The target is the archaeal UPF0147 protein Ferp_1430: MNEALKNALDILNKIIHDDSVPRNVRRVASEIKEELSSGENIAVKAATAISTLEELSADPNLPMHVRTMIWNLTSQLERLAVE

The starting binder is a nanobody, numbered sequentially along its chain: QVQLVESGGGSVQAGGSLRLSCAASGVTSDNLDMGWFRQAPGKQREFVAAISMSDGSTYYADSVKGRFTITRDNAKNTMYLQMDSLKPEDTAVYYCNARVLGSGPLRGSYWGQGTQVTVSS

Structure prediction before any mutation:
């Protein structure tokens, strides 16, 4: 059982379905969810996702709650990248 | 170099209060988000609360909303977490986290070493 994967997928779903999140961020979240749901190469896919999300969340113009959701997601993905 | 120092942890009875502090050095409050995560034994690290050090906006996890309050003091480059109505379920190591935004050389995520909070019934 991988609790970090469950948590990451839960956060990804929240991002995807939150209309206050910019469309490009929702699209990236959908792509990451698809990749992690495949069950293959989870650690590599998590590491790639972290890189993308860190660039995206560094934008000060994103709403604070959006940056925070990405922050939380990255925290869960970091566990997957080393497991 | 960016450093984060947490303080204020300890032991209290259920229903009690604690106040955590996290001071950031080596970074300015411009384009800086700070927050708290926590990790209970055998569980994943979970988000607790965050504050923008630049404009003071806040965001809380549902599990702590209404009981925890995050604030800032820009003169000291410090954020605080006031934890009221504590429950045994709040027992965890609390980690300060900072994210430097933008495109500068300090951009990234920084973690403190953690401070223990124990709530006994």
């Amino acid at each position: 059982m991988n609790e970090a994967l469950k948590n990451a997928l839960d956060i990804l779903n929240k991002i995807i379905h939150d209309d206050s999140v910019p469309r490009n961020v929702r699209r990236v979240a959908s792509e990451i969810k698809e990749e992690l749901s495949s069950g293959e190469n989870i650690a590599v896919k998590a590491a790639t996702a972290i890189s993308t999300l860190e660039e995206l969340s560094a934008d000060p113009n994103l709403p604070m709650h959006v940056r925070t959701m990405i922050w939380n997601l990255t925290s869960q993905l970091e566990r997957l990248a080393v497991e | 170099q960016v450093q984060l120092v947490e303080s204020g942890g300890g032991s209290v009875q259920a229903g009690g209060s604690l106040r955590l502090s996290c001071a950031a050095s080596g970074v300015t409050s411009d384009n800086l988000d700070m927050g708290w995560f926590r990790q209970a034994p055998g569980k994943q690290r979970e988000f607790v609360a965050a504050i923008s050090m630049s404009d003071g906006s806040t965001y809380y996890a549902d599990s702590v909303k209404g009981r925890f309050t995050i604030t800032r003091d820009n003169a000291k480059n410090t954020m605080y977490l006031q934890m009221d109505s504590l429950k045994p379920e709040d027992t965890a190591v609390y980690y300060c986290n900072a994210r430097v935004l933008g495109s500068g050389p300090l951009r990234g995520s920084y973690w403190g070493q953690g401070t223990q909070v124990t709530v006994s019934s």

All structures and binding outcomes here come from computational predictions, not from measurements.

We try S52T+T58V+N97G, and predicted binding to the target rises. In the binder's CDR2, T52 hydrogen-bonds to target R67, which serine only grazed, and V58 comes just within reach of target M64. In CDR3, G97 gives up asparagine's hydrogen bond and packing with target W71, while the binder's W111 now settles against that ring. Removing a side chain may make room for the tryptophan, though we cannot divide the credit. All three edits enter the baseline.

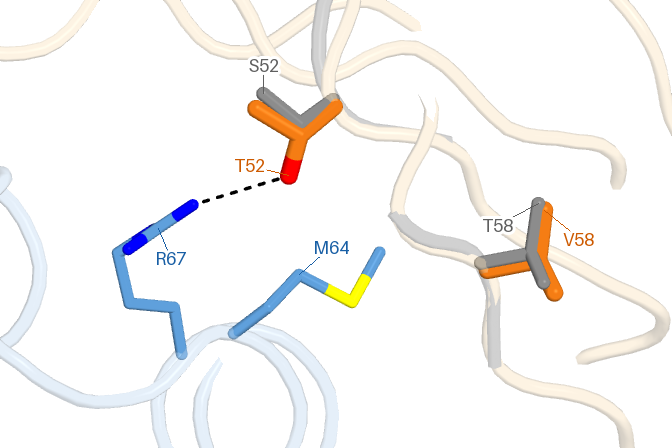
S52T and T58V beside target M64 and R67, with old side chains in gray, new ones in orange and target residues in blue. Throughout, dashed lines are the polar contacts of just the one model drawn; the discussion ignores those that don't recur across predictions.

If D33I+A50Q is made, the binder is expected to bind far worse, and no reliable complex emerges. D33, in CDR1, forms a salt bridge with target R67 that isoleucine cannot make. A50, in CDR2, sits lightly against target M64, T68 and W71, where glutamine may be too long. We keep the baseline.

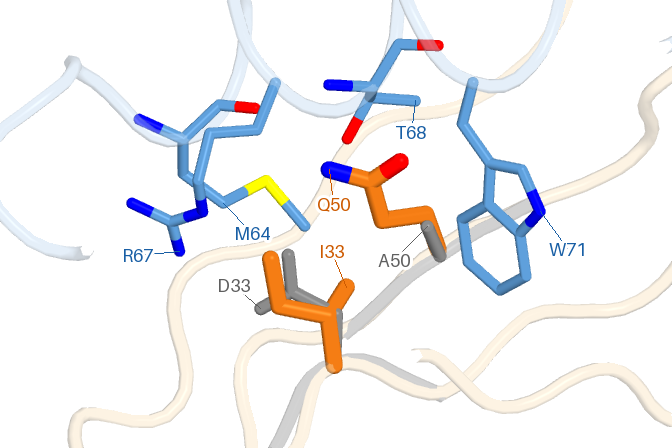
A50Q and D33I near target M64, R67, T68 and W71, with the variant overlaid on the earlier design's pose.

With Y59K+G97R+L101Q in place, the modelled target is engaged far less well than by the baseline. In CDR2, K59 keeps tyrosine's contacts with target M64 and T68 but loses H65. In CDR3, Q101 retains target A58 while letting go of P60 and R67. The binder's R97 gains hydrogen bonds to the target's T74 and W71 backbone, plus a salt bridge to E78, yet binder W111 leaves W71. New polar bonds apparently do not repay the lost packing, and the edits are dropped.

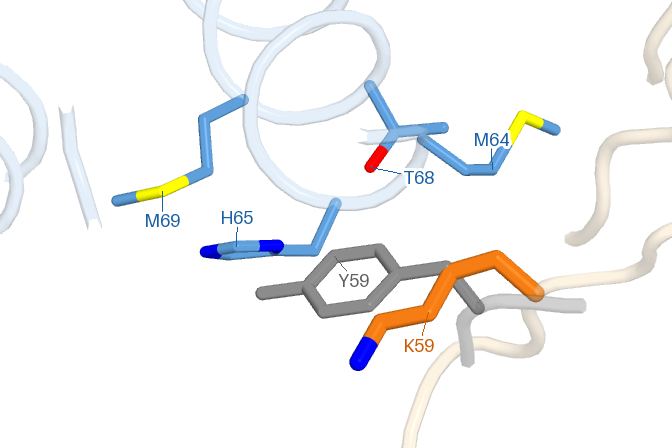
Y59K beside target M64, H65, T68 and M69.

The T52F+Y59Q+R99L combination severely compromises predicted affinity and is set aside. With no trustworthy structure, we can only reason from the old contacts. Phenylalanine cannot make T52's hydrogen bond to target R67, and leucine cannot replace the bond from R99, in CDR3, to target S57. Glutamine also removes the ring lying across target M64, H65 and T68.

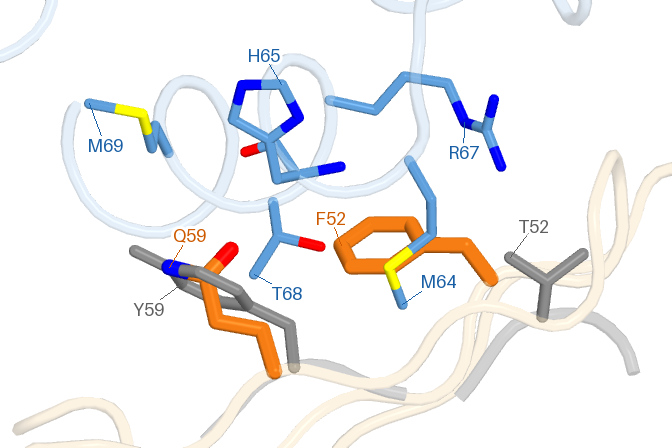
Y59Q and T52F, superimposed on the earlier pose, near target M64, H65, R67, T68 and M69.

With A50S+Y59H+A98S in place, the binder underperforms the baseline in the prediction. Its S50 gains a hydrogen bond to target T68, but H59 no longer rests on target H65, and S98, like alanine, only skims target W71. Framework F37 also loses target N72. Slightly thinner packing may outweigh the added bond, so the baseline stays.

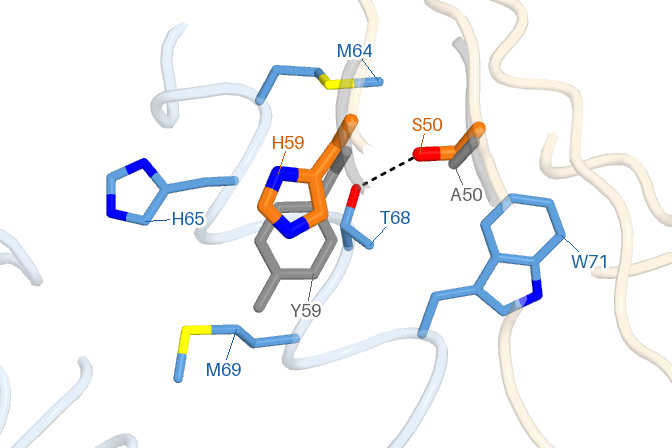
Y59H and A50S with target M64, H65, T68, M69 and W71.

We try Y59S+R99K, and modelled binding holds about steady. The binder's K99 does what arginine did, hydrogen-bonding to target S57 and lying against W71. Its S59, however, only brushes target M64 and T68. That cautions us against calling Y59 essential, or blaming earlier losses on it alone. Neither edit is adopted.

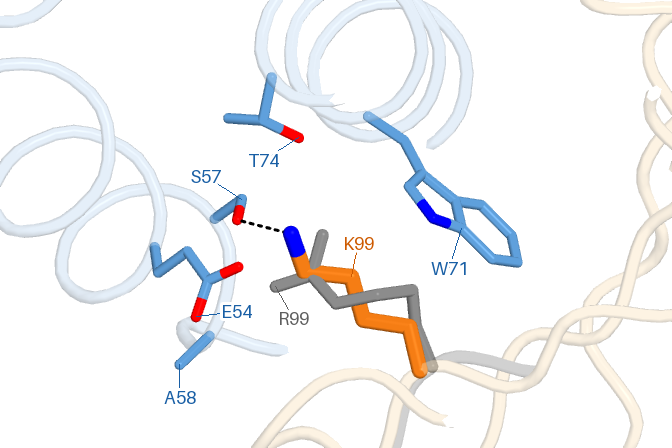
R99K among target E54, S57, A58, W71 and T74.

If we make S57I+G102F, predicted binding becomes far worse. Isoleucine at the binder's position 57, in CDR2, touches target M64 as serine did. In CDR3, G102 had a backbone-to-backbone hydrogen bond with target A58, whereas F102 finds no stable contact. Binder L101 also leaves A58, and T52 loses its bond to target R67. Glycine probably permits a close approach that a bulky residue does not, and we discard the pair.

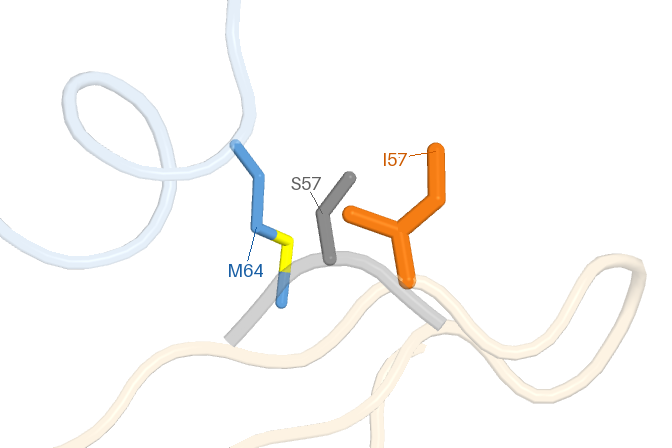
The binder's S57I next to target M64.

With D33W+L101E in place, the target is predicted to be held far more weakly, so the baseline stands. The binder's W33 spreads over target M64, R67, T68 and W71, but forfeits the salt bridge. Its E101 hardly reaches target S57 and R67, abandoning leucine's packing, and the hydrogen bonds from binder T52 and G102 disappear. Moving the negative charge to position 101 does not rebuild the bridge to R67.

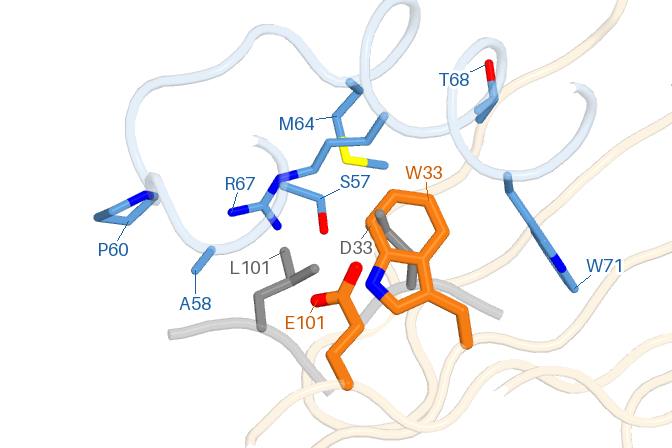
D33W and L101E with target S57, A58, P60, M64, R67, T68 and W71.

The G35L+Y59T+L101I edits sharply reduce computed affinity, leave no dependable pose, and are not kept. G35, in CDR1, lies at the edge of target W71, where leucine may not fit. Threonine removes the ring at binder position 59, and isoleucine changes the branching of the side chain facing target A58, P60 and R67. We cannot tell which matters most.

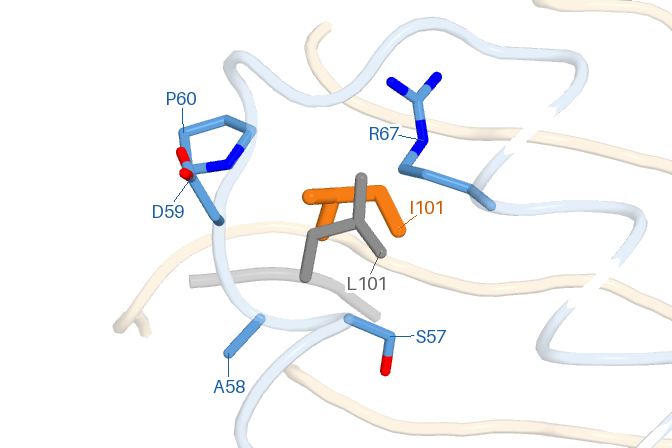
L101I near target S57, A58, D59, P60 and R67.

With L101Y+S109Y in place, the binder is predicted to outperform the baseline by a wide margin. Y101 preserves leucine's packing against target A58, P60 and R67 and adds a hydrogen bond to R67. Y109, also in CDR3, lies against target W71, which serine scarcely reached. The binder's R99 and R107 now form salt bridges with target E54, and R99 bonds to its backbone too. The rings plausibly seat the whole loop better, though neither is tested alone. This becomes the baseline.

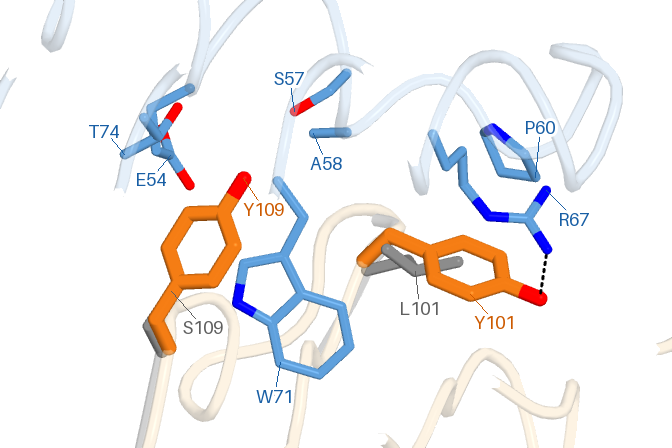
L101Y and S109Y amid target E54, S57, A58, P60, R67, W71 and T74.

We try S57L+Y109R, and binding drops in the model. The binder's L57 presses closer to target M64, while R109 stays against target W71 and forms salt bridges with E54 and E78. But binder R99 and R107 lose their own bridges to E54, and T52 loses its bond to target R67. The new arginine seems to compete with its neighbors for the same acid, so we keep the baseline.

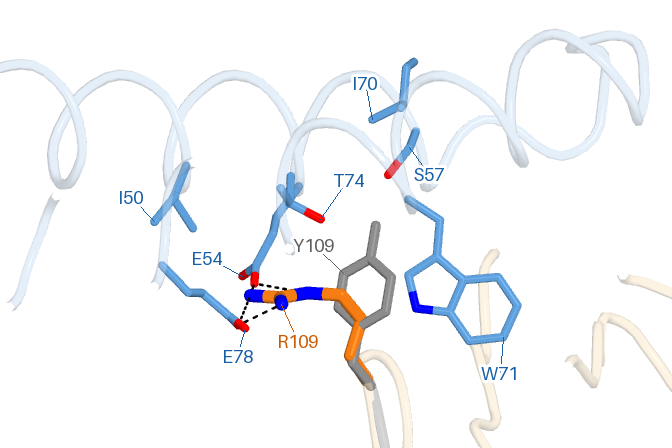
Y109R with target I50, E54, S57, I70, W71, T74 and E78.

If Y59E+G102Y+Y109F is made, the binder is expected to bind far worse. Its E59 retains tyrosine's partners, and F109 covers target E54, W71 and T74. Y102, though, loses the backbone bond to target A58. Next door, Y101 loses A58 and its bond to target R67, and R99 loses its salt bridge. As with phenylalanine, a ring at 102 appears to unseat the loop, and nothing is carried forward.

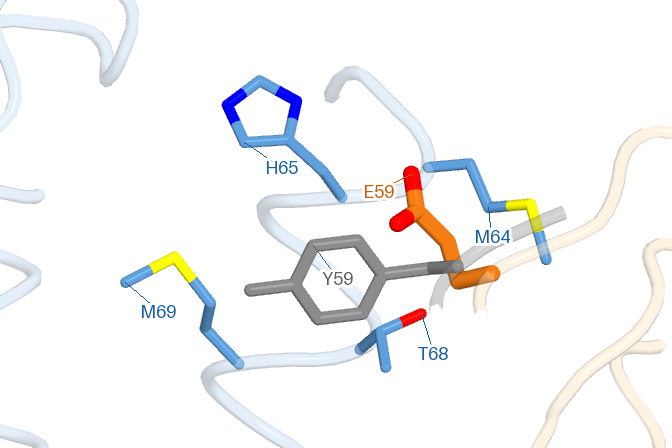
Y59E facing target M64, H65, T68 and M69.

With G35I+G97Y+R107W in place, predicted engagement falls far below the baseline, and the complex cannot be placed with confidence. Both binder glycines border target W71, so large replacements could crowd it. Tryptophan at 107 also cannot form arginine's salt bridge with target E54. These edits are left behind.

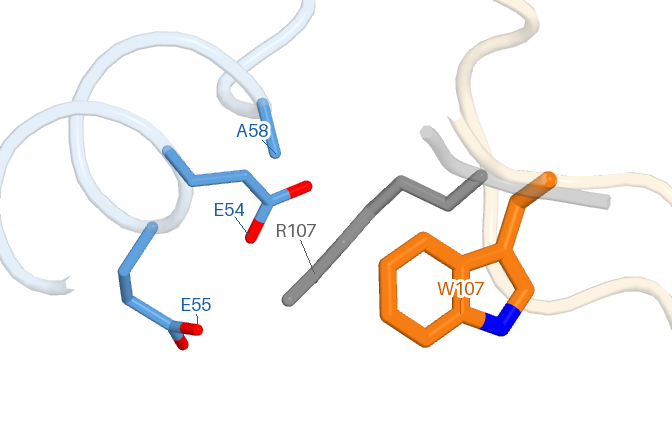
R107W near target E54, E55 and A58, with the variant laid over the earlier pose.

The G35Y+I51L+Y59F combination greatly weakens modelled affinity and is rejected. The binder's Y35 does rest against target W71, and L51, in CDR2, remains marginal to target M64, while F59 keeps only target H65. The framework loosens as well: Q44 loses target A4, F47 loses target N72, and R45 loses its backbone bond to target Q76. Bulk at 35 may be propping the two surfaces apart.

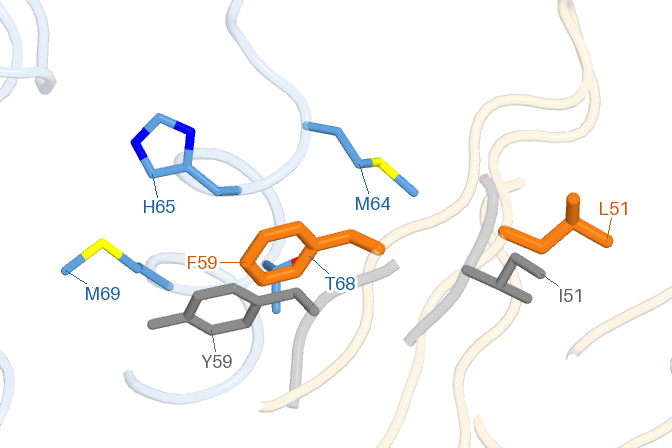
Y59F and I51L beside target M64, H65, T68 and M69.

With G35D+Y101R in place, the binder falls far short of the baseline in the prediction, yielding no credible complex. Aspartate would put a charge against target W71. Arginine would replace the tyrosine bonded to target R67, bringing like charges together. Either could be costly, and the baseline is unchanged.

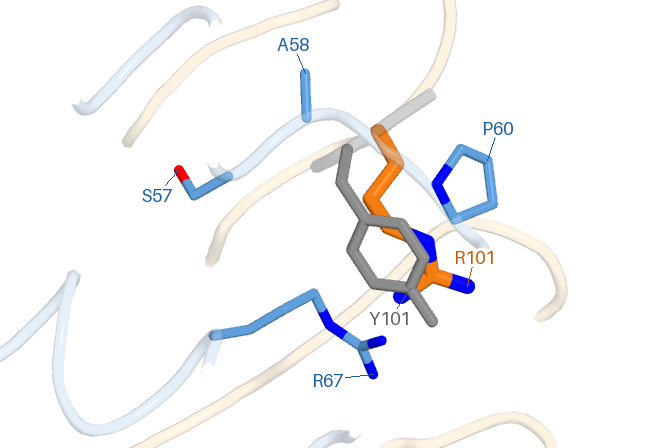
Y101R, mapped onto the earlier pose, near target S57, A58, P60 and R67.

We try M34S+G97E+G108P; predicted binding drops steeply, and the binder shifts on the target. Its S34, in CDR1, stays peripheral to target W71, E97 pushes up against that ring, and P108, in CDR3, loses glycine's faint contact with target E54. Binder R99 loses its hydrogen bonds to target S57 and the E54 backbone. A charge beside W71 or a stiffened loop could explain the shift, and we keep neither these edits nor M34S.

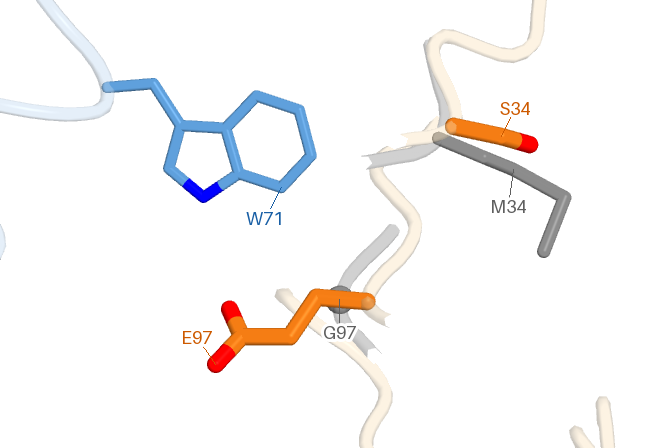
G97E and M34S alongside target W71.

The best design overall therefore carries S52T+T58V+N97G+L101Y+S109Y, with a confidently modelled interface and far better predicted binding than the start: QVQLVESGGGSVQAGGSLRLSCAASGVTSDNLDMGWFRQAPGKQREFVAAITMSDGSVYYADSVKGRFTITRDNAKNTMYLQMDSLKPEDTAVYYCGARVYGSGPLRGYYWGQGTQVTVSS

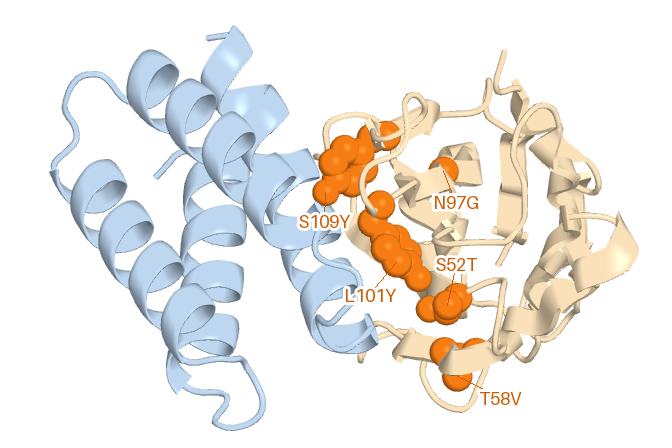
The whole final complex, with the target in pale blue, the binder in pale orange and side chains that differ from the start as orange spheres.

So what does this target want? The predictions favor surrounding its W71 with the binder's F37, R99, Y109 and W111, while leaving glycine at 35 and 97. They favor meeting target R67 with an acid at 33, a small hydrogen-bonding residue at 52, and a tyrosine at 101 that also covers target A58 and P60. Target E54 suits positive side chains at 99 and 107, and glycine at 102 lets the backbone bond to target A58. The binder's framework supplies the rest, with Q44 at target E3, A4 and R79, the R45 backbone at Q76, and F47 at T68 and N72. Binder Y59 covers target M64, H65 and T68, though serine is tolerated there alongside R99K.

Since the edits always come in groups, the warnings are inferences. The predictions disfavor bulk or charge at 35 and 97, rings at 102, losing the acid at 33, replacing the packing at 101 with a flexible polar side chain, and adding an arginine that competes for target E54. Above all, they favor new contacts that leave the existing network intact.